Scientist: The target is a bacterial DUF2132 domain-containing protein: MNEEQPKNPLHGITLKAVVEDLVERYGWANLSERIPIRCFELDPSIQSSLKFLRKTPWARKKVERLYVASLRKRQRTARRAALAAEARQAGAAEGQPPTPTEGLE

The starting nanobody, numbered sequentially along its chain, is: QVQLQESGGGLVQAGGSLRLSCAASGNTSSIHSAGWYRQAPGKERELVAGIGGGGRTYYADSVKGRFTISRDNAKNTVYLQMNSLKPEDTAVYYCAVRAISPGNPARLNSYWGQGTQVTVSS

The predicted pose of the binder on its target:
């Protein structure tokens, strides 16, 4: 239950983990459309991508930015879902007497 | 579930030309991209030329201006036109395609041909 509150969303995350997550999330085809580089289009593998990205700072930055954007979108979606669930619980408890539950109450 | 058949290799004198063909069969509508690779004895396999899903082409520096990759979608065939051949181009040439996985359109599977020998004599 203890949660990290990272100021840098890439803290403790390897480039390999970033690429693996993006490949799982987007697939090689969609990833190559977003970041059109040879290793994503023609010879896609984690190993070849890491080799290229480690030597190519502009491509690495694009990959990392996409990862951070996707992570922040997931966090916003999760927060909105949590707030909606809280609003439903608050609305259900507000101004209505409890109804008997089915079975053992 | 893509099958590849390569043809067009052989022996040619330096300065000559060859055209390699790679005919795909099976689930060819799933093909996203294709490329030609080569491997000379004692060397690692390297990309020679590739063509992506949107038609963008890529070439190794050593072949730019001499080789042309093209695709005939009606025949499900990828070509490599090799002009001004040099002895250094001698290698086994492999066709490869990347196809969208059944059941997961965001992932690609790789399929390879058997290889065709190209020998360039001086």
């Amino acid at each position: 239950m203890n949660e990290e509150q990272p100021k840098n969303p890439l803290h403790g995350i390897t480039l390999k983990a970033v690429v693996e997550d993006l490949v799982e999330r987007y697939g090689w085809a969609n990833l190559s459309e977003r970041i059109p580089i040879r290793c994503f289009e023609l010879d896609p593998s984690i190993q070849s991508s890491l080799k290229f990205l480690r030597k190519t700072p502009w491509a690495r930055k694009k990959v990392e930015r996409l990862y951070v954007a996707s992570l922040r979108k997931r966090q916003r979606t999760a927060r909105r879902a949590a707030l909606a669930a809280e609003a439903r619980q608050a609305g259900a408890a507000e101004g209505q007497p409890p109804t008997p539950t089915e079975g053992l109450e | 579930q893509v099958q590849l058949q390569e043809s067009g290799g052989g022996l040619v004198q330096a300065g000559g030309s060859l055209r390699l063909s790679c005919a795909a069969s099976g689930n060819t509508s799933s093909i996203h991209s294709a490329g030609w690779y080569r491997q000379a004895p004692g060397k690692e396999r390297e990309l020679v030329a590739g063509i992506g899903g949107g038609g963008r082409t890529y070439y190794a520096d050593s072949v730019k201006g001499r080789f042309t990759i093209s695709r005939d979608n009606a025949k499900n065939t990828v070509y490599l036109q090799m002009n001004s051949l040099k002895p250094e181009d001698t290698a086994v040439y492999y066709c490869a395609v990347r196809a969208i996985s059944p059941g997961n359109p965001a992932r690609l599977n790789s399929y390879w041909g058997q290889g065709t020998q190209v020998t360039v004599s001086s």

Colleague: All structures and outcomes here are computed predictions, untested by experiment.

Scientist: Binder S33, in CDR1, hydrogen-bonds to the backbone of target E41. How does S33P change binding?

Colleague: It erodes predicted binding, and no reliable arrangement of the complex emerges. Proline lacks serine's hydroxyl and constrains the backbone, either of which could matter. The starting design remains our template, the best so far.

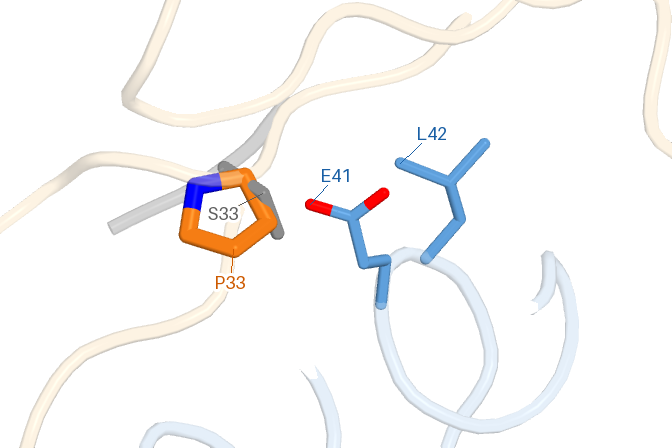
S33P overlaid on the template's pose near target E41 and L42, with the old side chain gray, the new one orange and target residues blue. The close-ups each come from a single predicted structure, whose polar contacts are dashed; the text counts only contacts that most of the models share.

Scientist: In the binder's CDR2, G52 grazes target E41 and L42, and Y59 grazes target R38. What would you expect from G52L with Y59K?

Colleague: Probably weaker binding. The binder's modelled position becomes uncertain, so the template stays. Leucine may crowd the target, but I can't separate that from the lysine's effect.

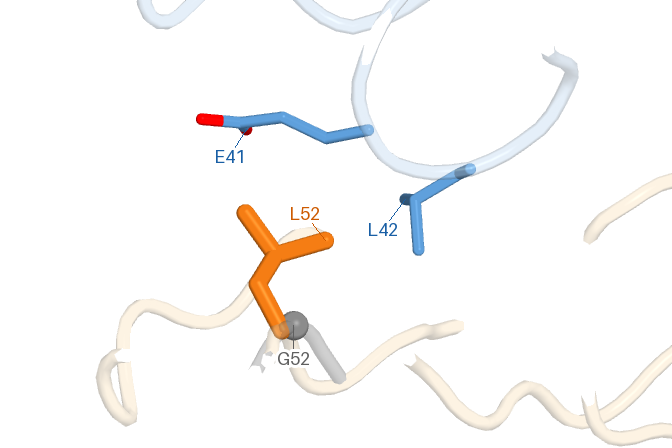
G52L beside target E41 and L42.

Scientist: Binder A106, in CDR3, lightly touches target G27 and W28. Is A106T worth it?

Colleague: Probably, yes. A gain in binding is predicted, and this becomes the template. T106 rests against target G27 and forms a backbone-to-backbone hydrogen bond with W28, while binder G53 gains a backbone hydrogen bond to target E41. The larger, branched threonine may help seat the loop where the backbones can pair.

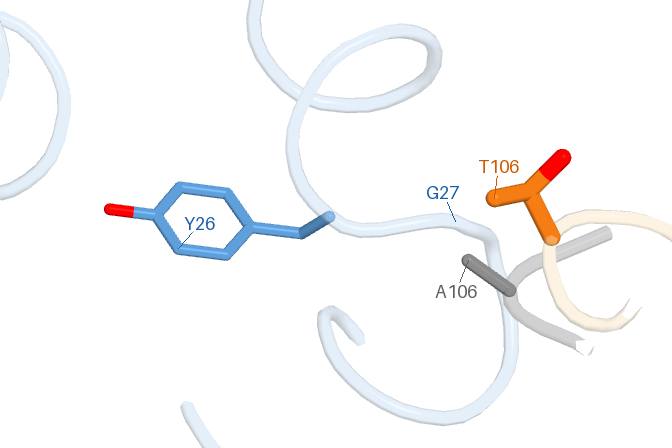
A106T beside target Y26 and G27.

Scientist: Binder G52 skims target E41, while binder P105 has no consistent contact. After G52S and P105G, does the nanobody attach better?

Colleague: No, it is predicted to attach far less well, with no dependable placement, and the pair is dropped. Serine could crowd the interface or glycine could loosen CDR3; this design doesn't distinguish them.

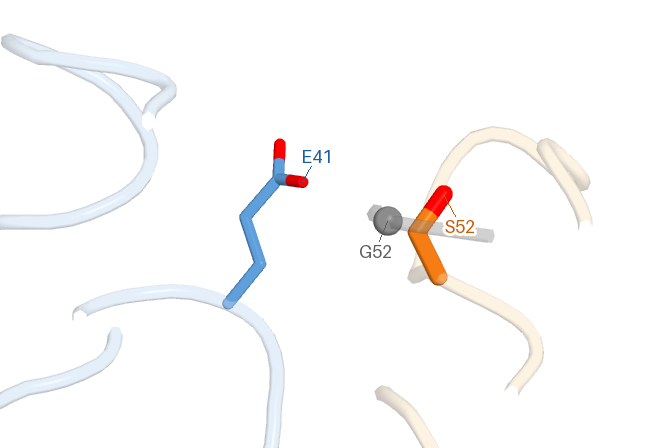
G52S beside target E41.

Scientist: Take P105G with L108V, then. Binder P105 has no steady partner, and L108 lies against target W28 and P44. Does this make a weaker binder?

Colleague: Stronger, in fact, by prediction, so both mutations join A106T in the template. G105 makes a backbone-to-backbone hydrogen bond with target W28, and V108 keeps both of leucine's partners. Binder H32 trades its contacts with target A29 and S32 for hydrogen bonds to the backbone of F40 and E41. Binder S33 settles against target L42, while binder Y37 loses its bond to that residue's backbone. A freer loop and a smaller hydrophobic side chain may let the binder reseat, though neither mutation can take the credit alone.

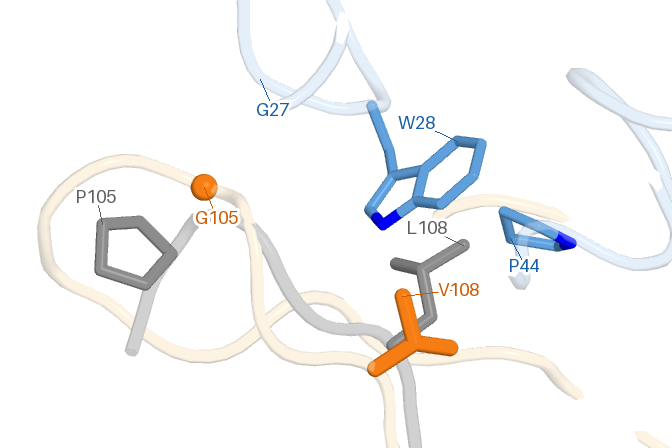
L108V and P105G near target G27, W28 and P44, with the old binder overlaid on the new pose.

Scientist: Binder S33 now bonds to target E41's backbone and touches L42, and binder R56 leans on target P36. Relative to the template, is S33T with R56G tighter or looser?

Colleague: Much looser, the prediction says, and the complex is too uncertain to read contacts from. Threonine keeps a hydroxyl but adds a methyl that may not fit, while glycine removes the side chain covering target P36. Either could be responsible, and neither is kept.

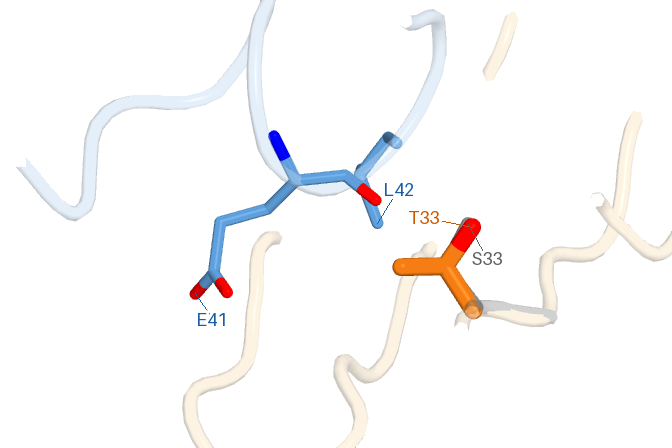
S33T overlaid on the template's pose near target E41 and L42.

Scientist: Binder G52 makes only glancing contact with target E41 and L42. Briefly, how does G52S alone change binding?

Colleague: It sharply erodes predicted binding and leaves no convincing pose, so glycine stays. Serine is enough to cause a large loss, which suggests it also hurt the earlier design pairing it with P105G. There may be no room for a side chain, or the loop may need backbone angles that favor glycine.

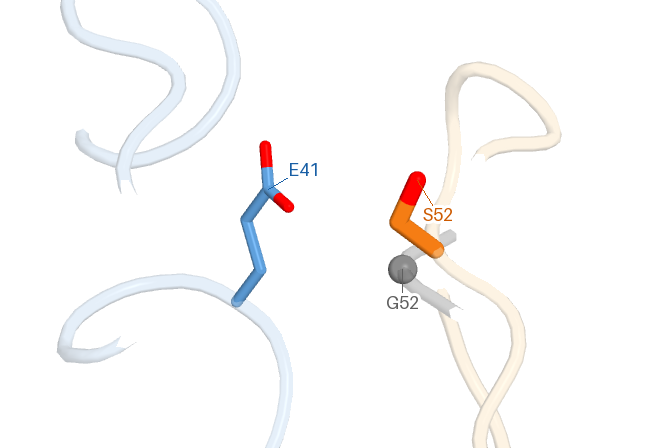
G52S next to target E41.

Scientist: I'm thinking about A34M in CDR1, where the alanine just brushes target L42. Worth it?

Colleague: Probably, yes. Binding is predicted to rise, and M34 enters the template. It still only brushes L42, while binder H32 gains packing against target E41. The methionine's own contacts don't explain the gain; it might support the loop from within the nanobody.

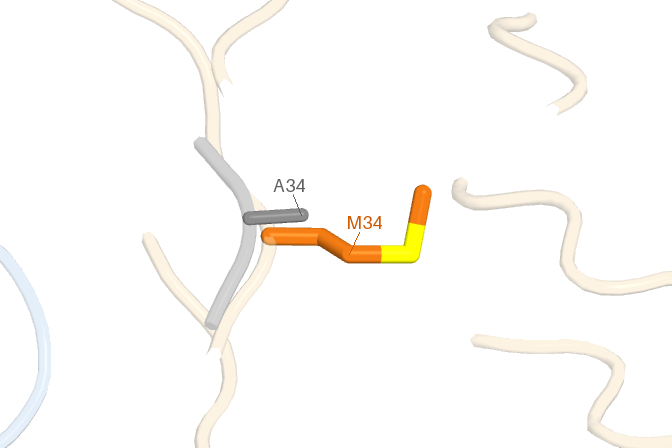
A34M, with no target residue close enough to be drawn.

Scientist: Binder Y59 is just within reach of target R38. Does the binder attach better after Y59W?

Colleague: No, about as before in the prediction, so the template keeps tyrosine. Tryptophan makes the same marginal contact, and its larger ring probably adds little surface against the target.

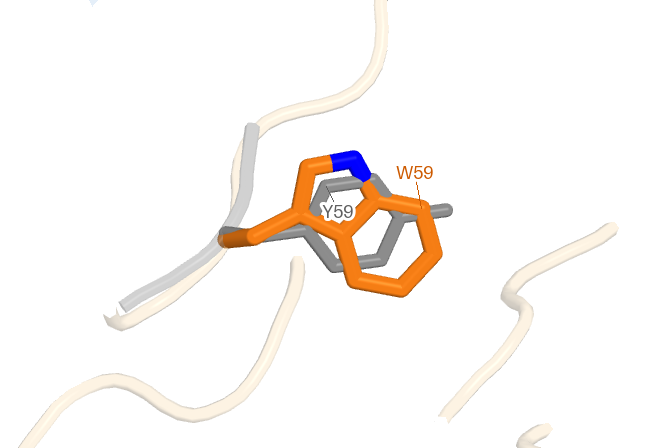
Y59W, with no target residue near enough to show.

Scientist: Binder G50 has only a faint contact with target L42. Does G50L make a weaker binder?

Colleague: Yes, a far weaker one is predicted, with no trustworthy placement, and glycine is retained. Adding leucine near target L42 might look like useful hydrophobic packing, but it may fill space that L42 itself needs.

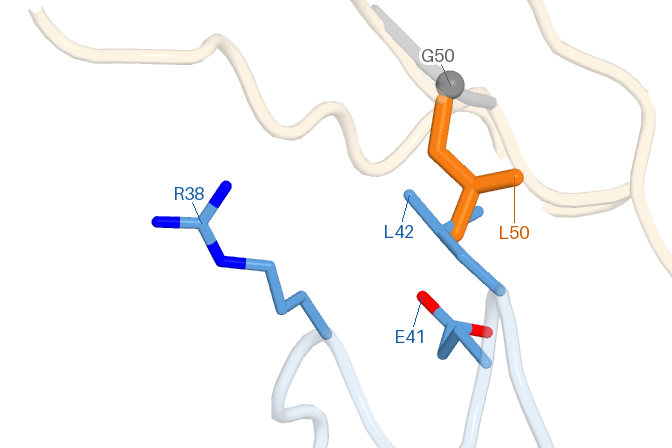
G50L overlaid on the template's pose near target R38, E41 and L42.

Scientist: Binder Y58 lies against target I37, R38, E41 and L42, and hydrogen-bonds to E41 and the backbone of P36. Is Y58S tighter or looser than the template?

Colleague: Far looser, as computed, and the pose is no longer well defined. Serine has a hydroxyl too, but it probably can't reach the same partners or replace the ring's broad packing surface. Y58 stays.

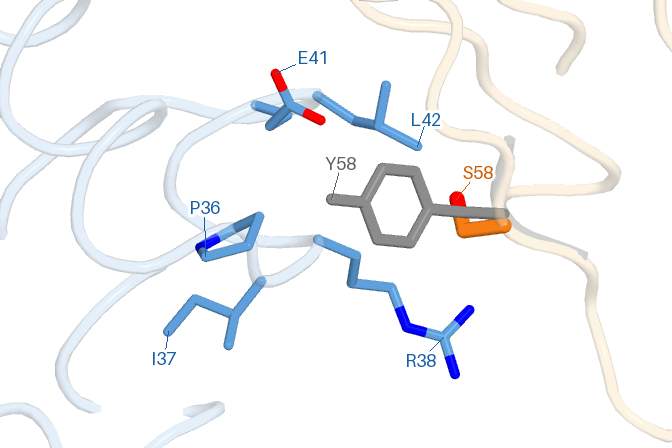
Y58S overlaid on the template's pose among target P36, I37, R38, E41 and L42.

Scientist: Binder R98, in CDR3, hydrogen-bonds to target L42's backbone and rests on P44. How does R98S change binding?

Colleague: It erodes predicted binding and isn't carried forward. S98 bonds to the backbone of target D43, and binder S110 gains a hydrogen bond to D43 too. These apparently don't make up for arginine's backbone bond and the packing of its long side chain.

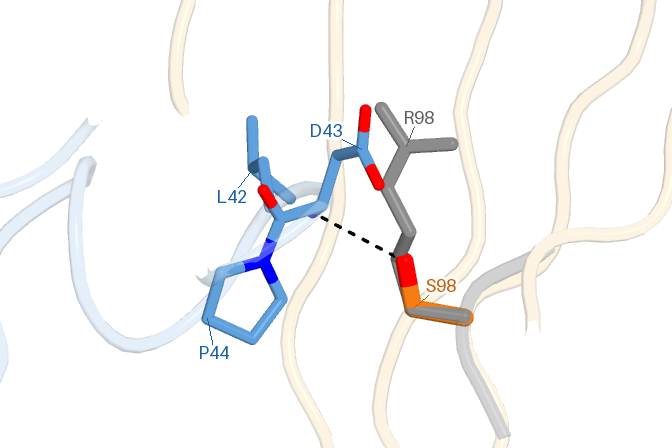
R98S beside target L42, D43 and P44.

Scientist: What would you expect from G53N with R98F? Binder G53 now only skims target E41, and R98 has those same contacts with target L42 and P44.

Colleague: Probably nothing much for predicted binding, so the template stands. N53 still skims E41, while F98 lies against target L42 and D43. Binder S110 gains a hydrogen bond to D43, but binder H32 and Y58 lose theirs to the backbone of target E41 and P36, respectively. The ring's packing may partly stand in for arginine, although the accompanying mutation clouds that reading.

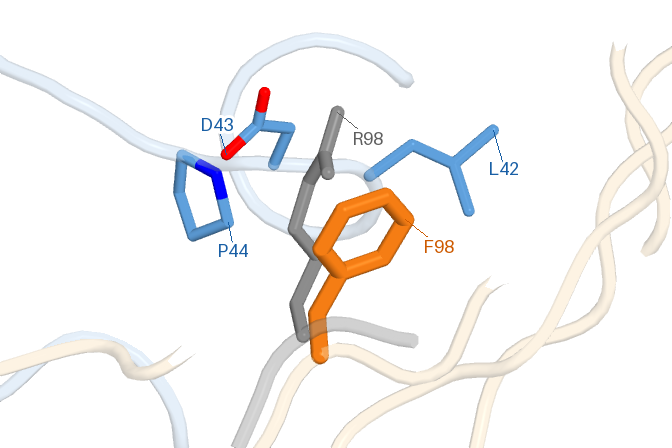
R98F beside target L42, D43 and P44.

Scientist: What about R98E, again replacing the arginine that contacts target L42 and P44? Worth it?

Colleague: Probably not; binding is predicted to fall steeply, with no reliable pose, so arginine stays. Glutamate brings a negative charge near target D43, which forms a salt bridge with R98 in the starting design. Repulsion would explain why it fares worse than the designs with neutral serine or phenylalanine.

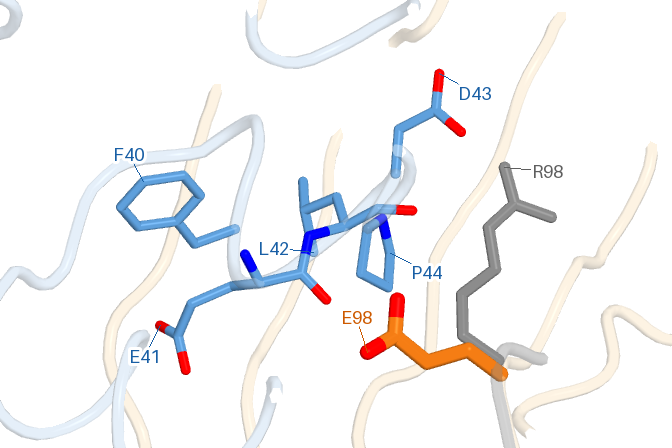
R98E overlaid on the template's pose near target F40, E41, L42, D43 and P44.

Scientist: Binder G52 and Y59 lightly touch target E41 and R38, respectively. After G52N with Y59W, does the binder attach better?

Colleague: No, it is expected to attach far less well, and its position is unresolved. Neither mutation is kept. Since Y59W alone changes little on this template, asparagine is the likely cause, consistent with a need for glycine at 52.

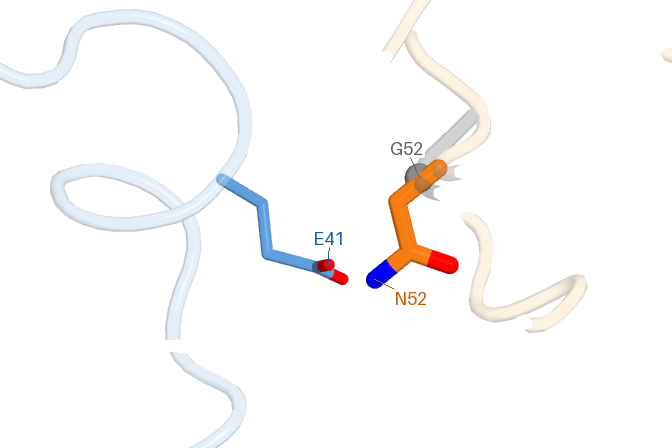
G52N overlaid on the template's pose near target E41.

Scientist: Binder G50 grazes target L42, and binder R56 sits against target P36. Do G50S and R56Q make a weaker binder?

Colleague: Yes, much weaker by prediction, without a credible bound arrangement, so the template is unchanged. Serine may crowd position 50, as suspected for leucine, or the shorter glutamine may cover P36 poorly. Their effects can't be separated.

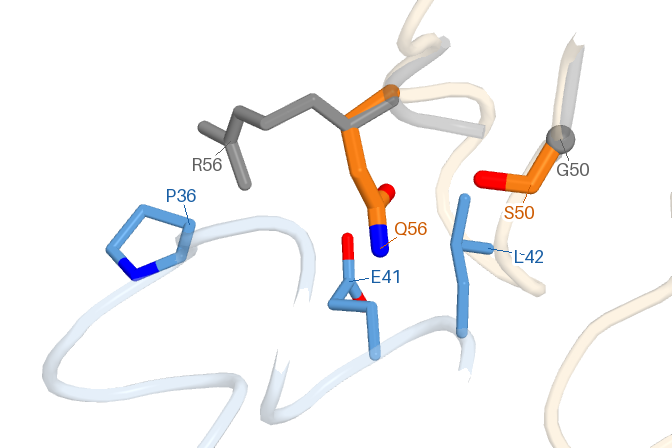
R56Q and G50S overlaid on the template's pose near target P36, E41 and L42.

Scientist: G52K puts a positive charge where the binder's glycine brushes target E41. Tighter or looser than the template?

Colleague: Far looser in the prediction, and it is dropped. With the placement so uncertain, there is no evidence of a salt bridge to E41. Every design replacing G52 loses ground, whether with leucine, serine, asparagine or lysine, so space or backbone shape probably matters more than charge.

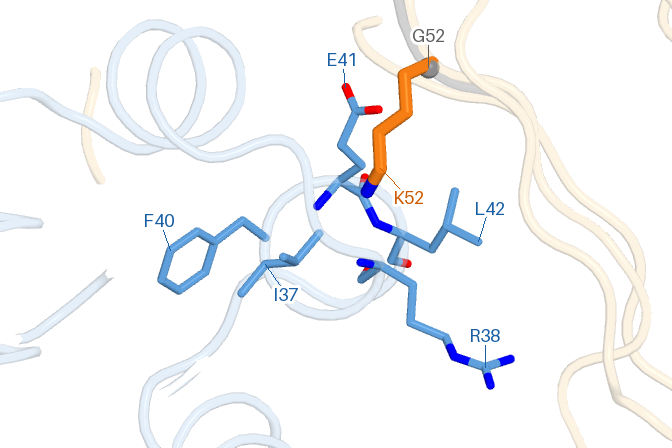
G52K overlaid on the template's pose near target I37, R38, F40, E41 and L42.

Scientist: Binder Y58 spans target I37, R38, E41 and L42, with hydrogen bonds to E41 and P36's backbone. How does Y58N change binding?

Colleague: It greatly erodes predicted binding, and the complex can't be modelled with confidence. Asparagine can form hydrogen bonds, but like serine it lacks tyrosine's reach and aromatic surface, which this site appears to need. The template keeps Y58.

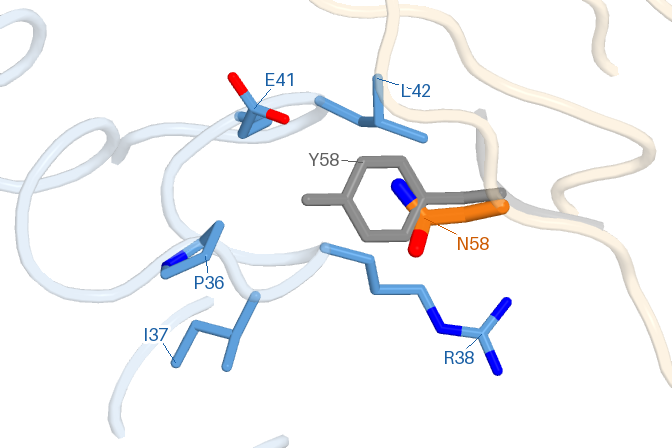
Y58N overlaid on the template's pose among target P36, I37, R38, E41 and L42.

Scientist: Which design is best overall?

Colleague: The one carrying A34M, P105G, A106T and L108V. It is predicted to bind far better than the start, with moderate confidence in its interface. Its sequence is: QVQLQESGGGLVQAGGSLRLSCAASGNTSSIHSMGWYRQAPGKERELVAGIGGGGRTYYADSVKGRFTISRDNAKNTVYLQMNSLKPEDTAVYYCAVRAISPGNGTRVNSYWGQGTQVTVSS

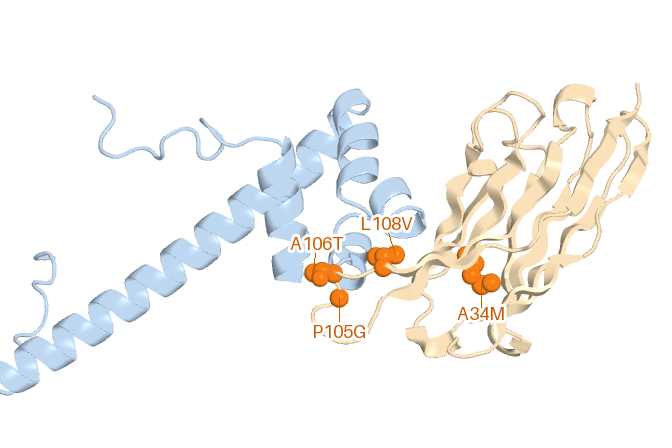
The whole final complex, with the target pale blue, the binder pale orange and the side chains that differ from the start as orange spheres.

Scientist: So what does this target want from a binder?

Colleague: The predictions favor a hold on two patches. On the target's stretch from P36 to P44, binder Y58 supplies both an aromatic surface and hydrogen bonds. Binder H32 and the small, polar S33 bond to the target backbone at F40 and E41, while binder L47 covers target R38 and L42 and binder R56 covers target P36. Binder position 98 seems to suit a large side chain that can pack: arginine, or possibly phenylalanine.

Around target W28, they favor a CDR3 with glycine at 105 and threonine at 106, both bonding through their backbones, and hydrophobic I100 and V108 against the tryptophan. The support for G105 and V108 comes only as a pair. Methionine at binder position 34 also helps, probably indirectly.

They argue against small polar replacements for binder Y58, serine or especially glutamate at 98, and proline at 33. Changes to binder R56 deserve caution, though they appear only alongside other mutations. They also favor keeping glycine at binder positions 50 and 52, where light contact with the target doesn't seem to mean room for a side chain.